# Nanobody mutations at an interface with phosphoenolpyruvate carboxykinase

The target was phosphoenolpyruvate carboxykinase.

Target sequence: MAKKLWSVFTDDLDHCYFTGSPYVERHHIFEGRQGYGPKSENRGFIIPLRYDLHPNGSQFQATAENKQIDNKLKRMAQEYYEEHYGSREDFRQEFGKSYL

Starting nanobody, numbered sequentially: EVQLVESGGGLVQAGGSLRLSCAASGFTSDFVVMYWYRQAPGKEREWVAAILGERIIDYADSVKGRFTISRDNSKNTVYLQMNSLKPEDTAVYYCNVKDFLSSTLPPNYWGQGTQVTVSS

Predicted complex (target, then binder):
Amino acid sequence: MAKKLWSVFTDDLDHCYFTGSPYVERHHIFEGRQGYGPKSENRGFIIPLRYDLHPNGSQFQATAENKQIDNKLKRMAQEYYEEHYGSREDFRQEFGKSYL
Amino acid sequence: EVQLVESGGGLVQAGGSLRLSCAASGFTSDFVVMYWYRQAPGKEREWVAAILGERIIDYADSVKGRFTISRDNSKNTVYLQMNSLKPEDTAVYYCNVKDFLSSTLPPNYWGQGTQVTVSS
């Protein structure tokens, strides 16, 4: 069976984490060409975001506020990692750098 | 201490307008989402609108085009401009704030509510 997406931050993947909008994509907090997407899935670093707030989404608008959301999510995920999974150095090795 | 004080409710005829205010104090985070909810008699509380910063704004489908949420960050005040009011908009309107200082369970604060009554 395909693995179901899940989040450590919310049980509600059908509404935007910040605004409540039902028009969302499930955002991988860490992803890209370096294979961080599967690591985000394994760690529960998935969050529902309205289409225009989703970095790398087709409707993303690169405003100062929207870029601050991306930074906030990465910081939140690292805070969670350091509380539940491993050290800051473990995080650096898994995700490439520290955001704290 | 965090306090939320709503004002601006009242009685208005259908087609009329009201402007609600929510004055917020006591927050320490720069990453705060402000919301309006409403609850009609005998119904569950329902989300109406949200604002993050000044420009990340969202509305329930039932109020889009009629309601406008805005925010004055210098006063930590959020507004709801309600135009073209319908009897179905009759409810107690609540201000709600989530402070995303923490990553796992943001503190969630509610005001006392303000009554909006729209007569036909």

All structures and outcomes were computed from structure predictions, and none was measured in an assay.

## CDR2 and the CDR3 edge

The mutant combining Arg55Gln, Asp58Tyr and Leu101Phe was predicted to bind far worse than the starting template and was discarded. It could not be placed reliably on the target. Binder Asp58 had formed a salt bridge with target Arg50 and hydrogen bonds to target Thr19 and Ser21. Tyrosine cannot supply that charge, a plausible cause, although the other mutations may have contributed.

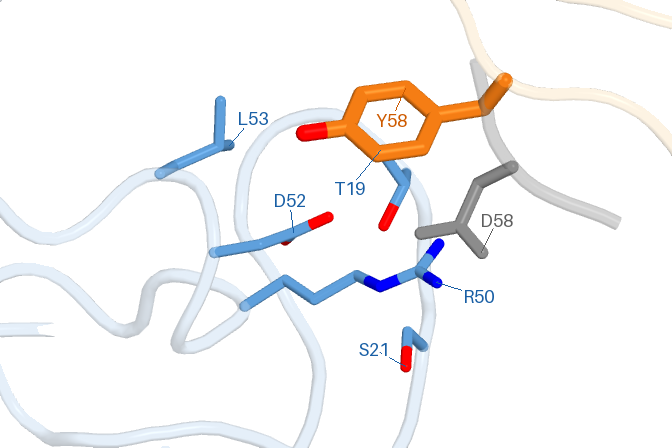
Asp58Tyr near target Thr19, Ser21 and Arg50, with the old side chain gray, the new one orange and target residues blue. These views use one predicted model apiece and draw its polar contacts as dashes; some don't hold up in repeat predictions, and the text doesn't count them.

Leu101Ile left predicted binding essentially unchanged and was not kept. Both isomers only grazed target Lys72, which suggested that side-chain branching mattered little at this peripheral position.

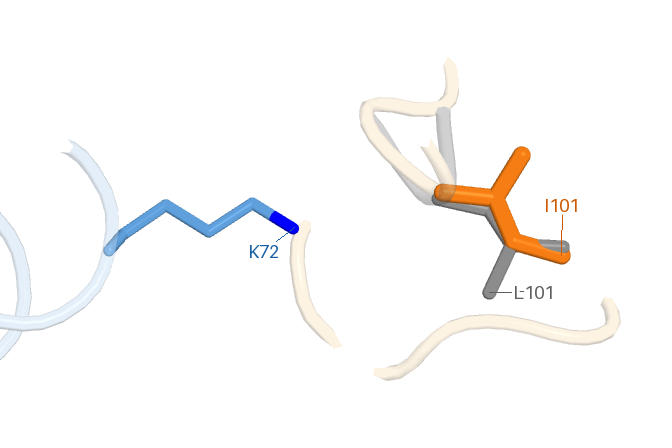
Leu101Ile beside target Lys72.

Together, Phe31Leu, Ala50Val and Ile56Met were expected to reduce affinity sharply and were dropped. No dependable complex emerged. In the template, binder Phe31 lay against target Phe18, Ile69 and Lys72, binder Ala50 against target Thr19, and binder Ile56 against target Leu53 and Glu65. Reshaping these side chains may have spoiled a close fit, but their effects could not be separated.

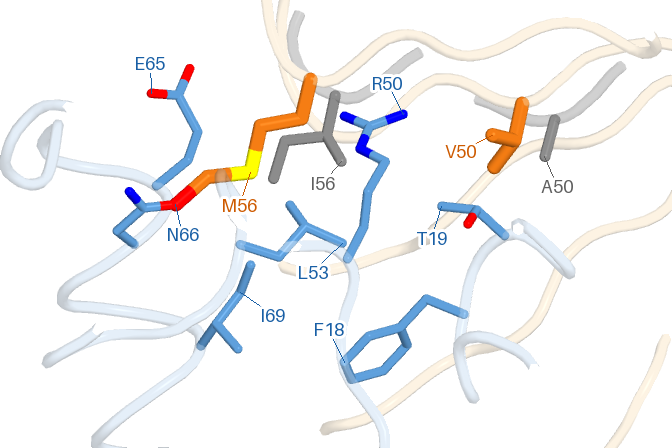
Ile56Met and Ala50Val among target Phe18, Thr19, Arg50, Leu53 and Glu65.

## Contacts across the CDR loops

With Val33Thr, Gly53Leu and Ser103Ala, the modelled interaction got stronger, and this mutant became the template. Binder Thr33 kept valine's contact with target Phe18 and added a hydrogen bond to its backbone. Binder Leu53 rested on target Glu65 and Gln68, where glycine had only brushed Glu65. Binder Ala103 met target Phe9 as well as Met76, nonpolar neighbours suited to a methyl group, and framework Trp47 reached target Pro22. Any of these gains could have helped.

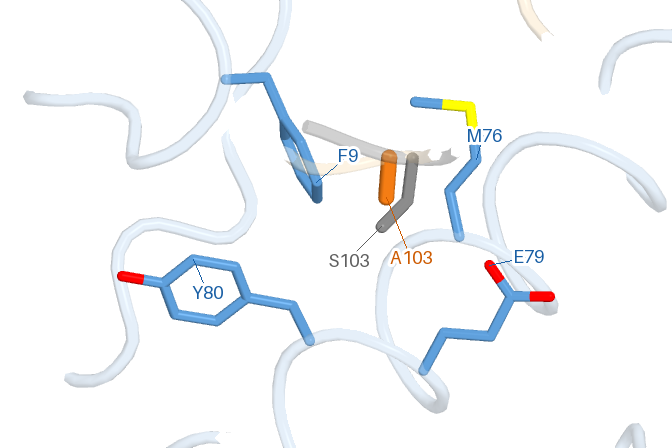
Ser103Ala with target Phe9, Met76, Glu79 and Tyr80.

Arg55Ser with Ile57Thr was predicted to boost binding, and both were carried forward. Binder Arg55 had leaned on target Glu65 without forming a salt bridge. Serine preserved the backbone hydrogen bond to that residue and added one from its hydroxyl, perhaps a better use of the position. Binder Thr57 retained the backbone bond to target Arg50. Elsewhere, binder Leu52 gained contact with target Thr19, while binder Ile56 lost target Ile69.

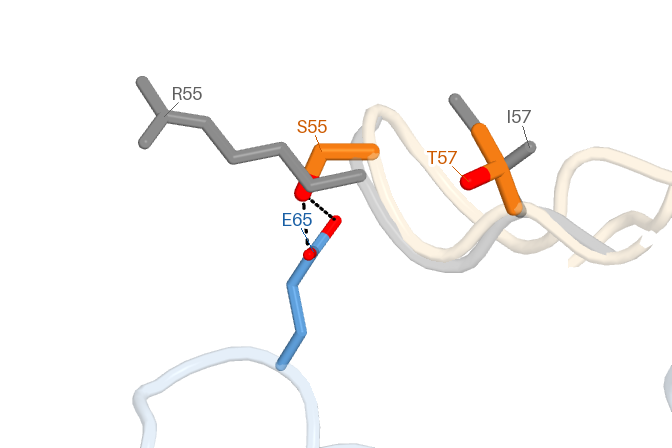
Arg55Ser and Ile57Thr, shown with target Glu65.

## CDR2 between target Arg50 and Glu65

The Ile56Ala, Asp58Phe and Thr104Val mutant was predicted to bind far more weakly and was set aside. Its position on the target was uncertain. Alanine removed most of the binder side chain that had touched target Leu53 and Glu65, phenylalanine removed the charge paired with target Arg50, and valine altered the residue beside target Tyr80. Either CDR2 change offered a plausible explanation.

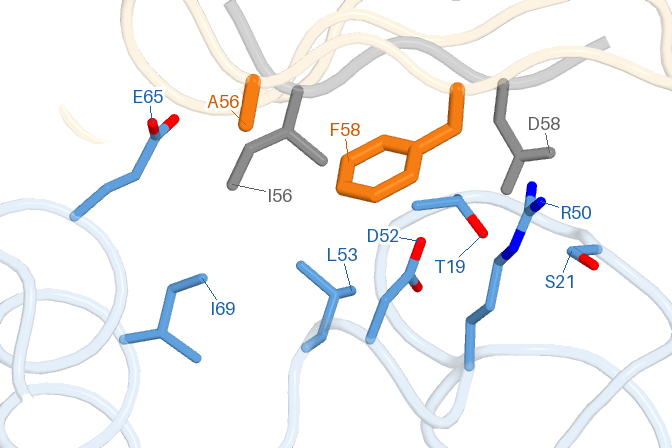
Asp58Phe and Ile56Ala near target Thr19, Ser21, Arg50, Leu53 and Glu65.

Asp58Leu with Ala103Ile was expected to reduce affinity greatly, so the template stood. Again, no reliable complex was obtained. Leucine resembles aspartate in shape but can form neither its salt bridge to target Arg50 nor its hydrogen bond to target Thr19. This pointed to a need for the carboxylate, though isoleucine might also have crowded target Met76.

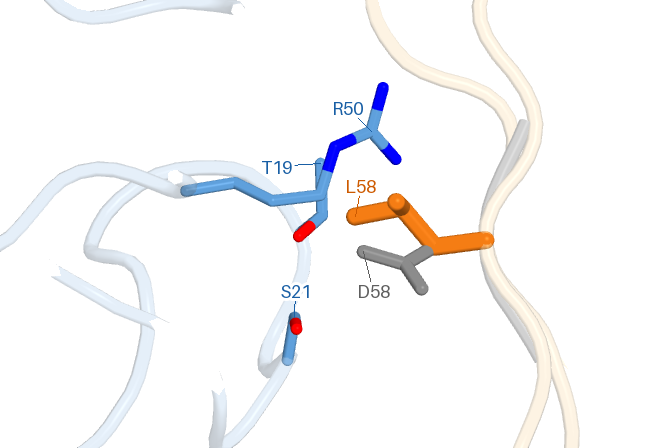
Asp58Leu laid onto the template's pose, with target Thr19, Ser21 and Arg50.

Ile56Phe alone was predicted to diminish binding and was rejected. The ring kept the contacts with target Leu53 and Glu65 and reached target Ile69, but binder Ser55 lost its backbone hydrogen bond to Glu65. The extra bulk probably shifted the loop, at a cost that the new contact did not repay.

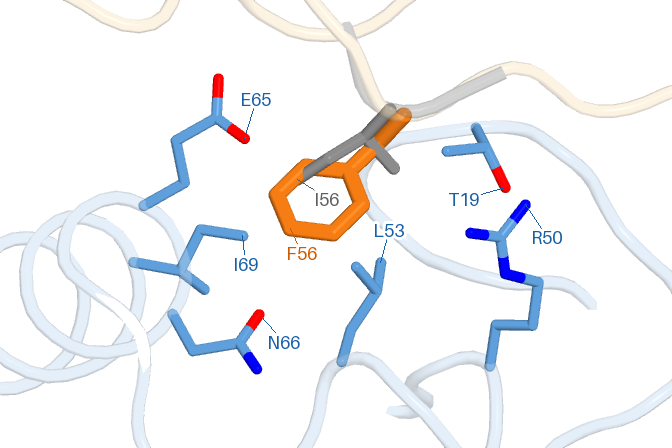
Ile56Phe among target Arg50, Leu53, Glu65, Asn66 and Ile69.

When the binder received Leu53Tyr and Thr57Leu, the modelled interaction got weaker, and neither was retained. Binder Tyr53 still lay on target Glu65 and Gln68, and binder Leu57 kept the backbone bond to target Arg50. However, binder Phe31 lost target Gln68 and Ile69, and binder Leu52 lost target Thr19. The larger side chains may have displaced their neighbours.

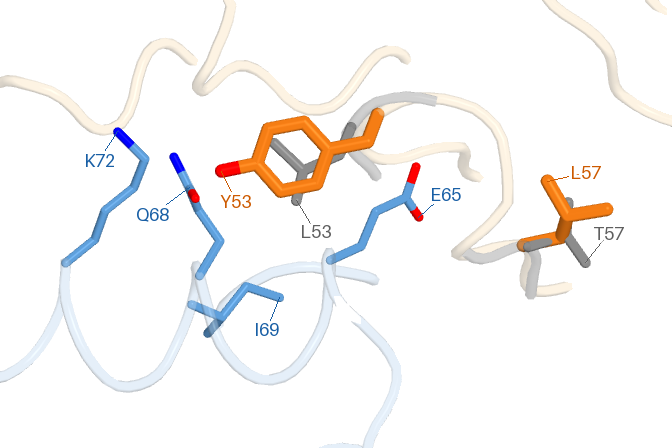
Leu53Tyr and Thr57Leu in the binder, with target Glu65, Gln68, Ile69 and Lys72.

A mutant carrying Ser55Asn, Ile56Lys and Phe100Val was predicted to bind much worse and went no further. Its binding mode could not be resolved. The mutations replaced the hydroxyl bonded to target Glu65, introduced a charge where isoleucine had met target Leu53, and removed the ring lying against target Tyr17 and Phe18. Each could have been costly.

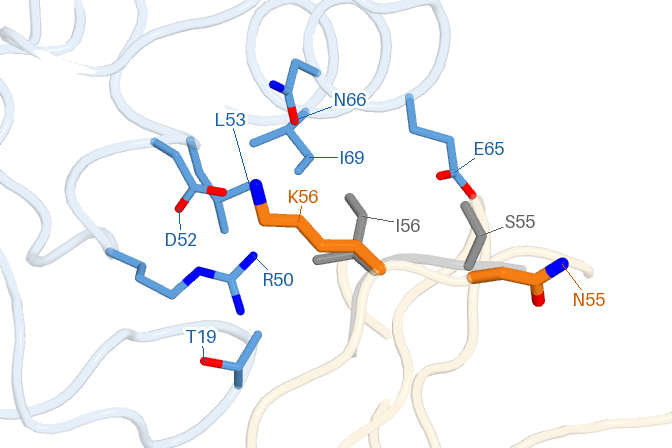
Ile56Lys and Ser55Asn laid onto the template's pose, near target Arg50, Leu53, Glu65 and Ile69.

## The interface rim and target Phe18 and Glu65

Thr28Leu, Val32Asn and Leu101Ile were together expected to enhance affinity, and the mutant became the template. The contacts did not explain this. Binder positions 28 and 32 had no persistent target partner before or after, and binder Ile101 still only skimmed target Lys72. Because Leu101Ile had been neutral in an earlier template, an indirect effect on CDR1 shape was possible.

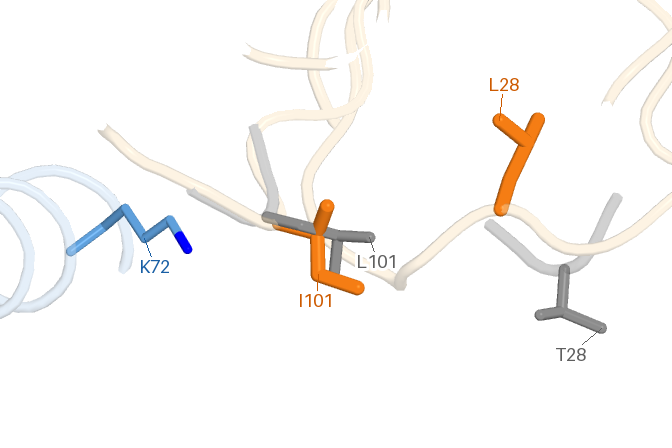
Leu101Ile and Thr28Leu, shown with target Lys72.

Glu54Ser with Asp99Glu made no appreciable difference to predicted binding and was not adopted. Serine removed a negative charge close to target Glu65 and added a hydrogen bond to it, while keeping the backbone bond. Binder residue 99 remained without a steady partner. Binder Leu52 lost target Thr19, and binder Ala103 exchanged target Met76 for Tyr80, shifts that may have offset the improved electrostatics.

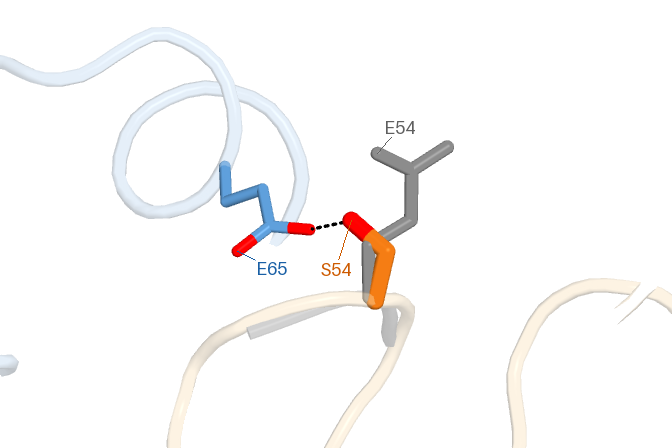
Glu54Ser beside target Glu65.

Combining Tyr35Gly, Glu54Ile and Ala103Ser gave a mutant predicted to bind more weakly, and the template was kept. Glycine gave up binder Tyr35's hydrogen bond to the target Phe18 backbone and its contact with target Thr19. Binder Ser103 touched target Met76 but no longer Phe9, and framework Trp47 lost target Pro22. These losses presumably outweighed any benefit as binder Ile54 removed the like charge near target Glu65 and preserved the backbone bond.

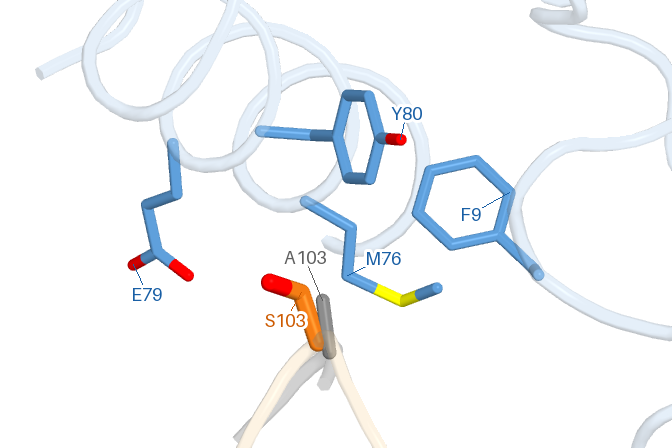
Ala103Ser with target Phe9, Met76, Glu79 and Tyr80.

Glu54Ser and Asp99Glu, now joined by Asn108Thr, were predicted to bind about as well as the template, which stayed in place. Binder positions 99 and 108 made no lasting target contact. Binder Ser54 again bonded to target Glu65, while binder Leu52 lost target Thr19 and binder Ala103 lost target Met76. Relieving the apparent repulsion again brought no net gain.

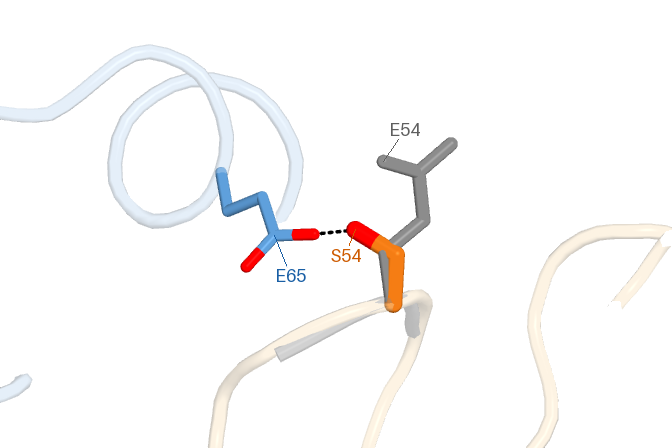
Glu54Ser and its neighbour, target Glu65.

## CDR3 along target Tyr17 and Tyr80

In the mutant with binder Leu53Thr, Phe100Val and Thr104Tyr, the modelled interaction got much weaker, and all were discarded. Binder Tyr104 lay against target Tyr80, Glu83 and His84, where threonine had made only light contact. Binder Thr53 hydrogen-bonded to target Glu65 but lost Gln68. Binder Val100 still met target Tyr17 and Phe18 but lacked the backbone bond to target Lys72. Binder Leu52 also lost target Thr19 and Ile69, and binder Glu54 lost its backbone bond to target Glu65. New contacts at the edge apparently could not compensate for a loosened centre.

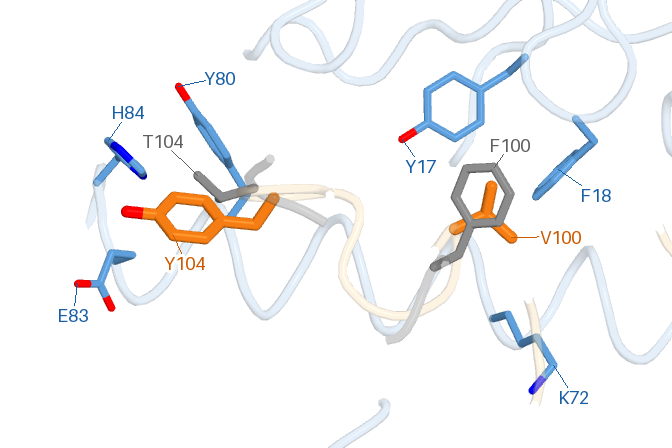
Phe100Val and Thr104Tyr with target Tyr17, Phe18, Lys72, Tyr80, Glu83 and His84.

Pro106Val was predicted to bind more tightly and was carried forward. Valine, like proline, only grazed target Tyr17, so direct contact did not account for the gain. Binder Tyr35 gained contact with target Phe18, binder Ala103 moved from target Met76 to Tyr80, and binder Leu52 lost target Thr19. Removing proline's backbone constraint may have let CDR3 settle differently.

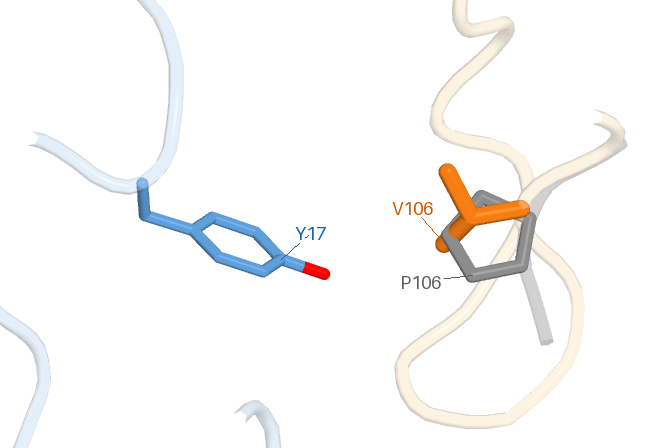
Pro106Val beside target Tyr17.

## The resulting interface

The Pro106Val mutant was the best design overall, with a confidently modelled interface and far stronger predicted binding than the starting nanobody. It also carried Thr28Leu, Val32Asn, Val33Thr, Gly53Leu, Arg55Ser, Ile57Thr, Leu101Ile and Ser103Ala.

Final sequence: EVQLVESGGGLVQAGGSLRLSCAASGFLSDFNTMYWYRQAPGKEREWVAAILLESITDYADSVKGRFTISRDNSKNTVYLQMNSLKPEDTAVYYCNVKDFISATLVPNYWGQGTQVTVSS

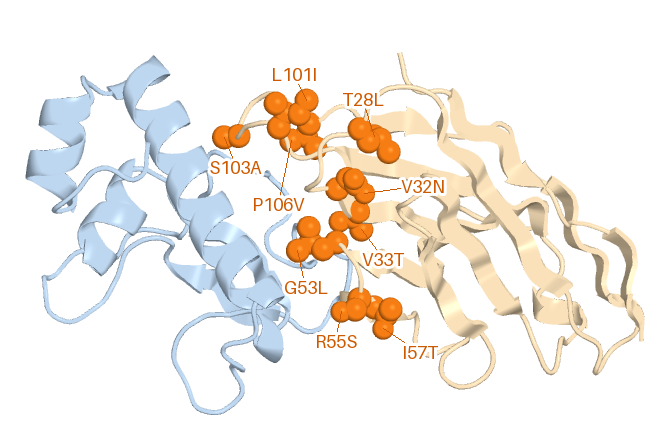
The final complex, with the target pale blue, the binder pale orange and side chains that differ from the start as orange spheres.

The predictions favored nonpolar cover for target Tyr17, Phe18 and Ile69, supplied by binder Phe31, Leu52 and Phe100. Beside it, binder Thr33, Tyr35 and Trp47 hydrogen-bonded to the target backbone at Phe18 and Thr19, and binder Asp61 bonded to target Tyr23. Binder position 58 appeared to need an acidic side chain facing target Arg50. Every replacement there accompanied a large predicted loss, although none was tested alone.

Along the target helix bearing Glu65, the favored binder had leucine at 53, a small hydroxyl at 55 and a medium branched hydrophobe at 56, with backbone hydrogen bonds from residues 54, 55 and 57 securing CDR2 to target Glu65 and Arg50. In CDR3, it had a small nonpolar residue at 103 and valine rather than proline at 106.

The predictions argued against an aromatic ring at binder position 56 and, from combined mutations only, against removing Asp58 or the rings of Phe31, Tyr35 and Phe100. Added contacts were not favored when they came at the expense of existing backbone hydrogen bonds or central packing.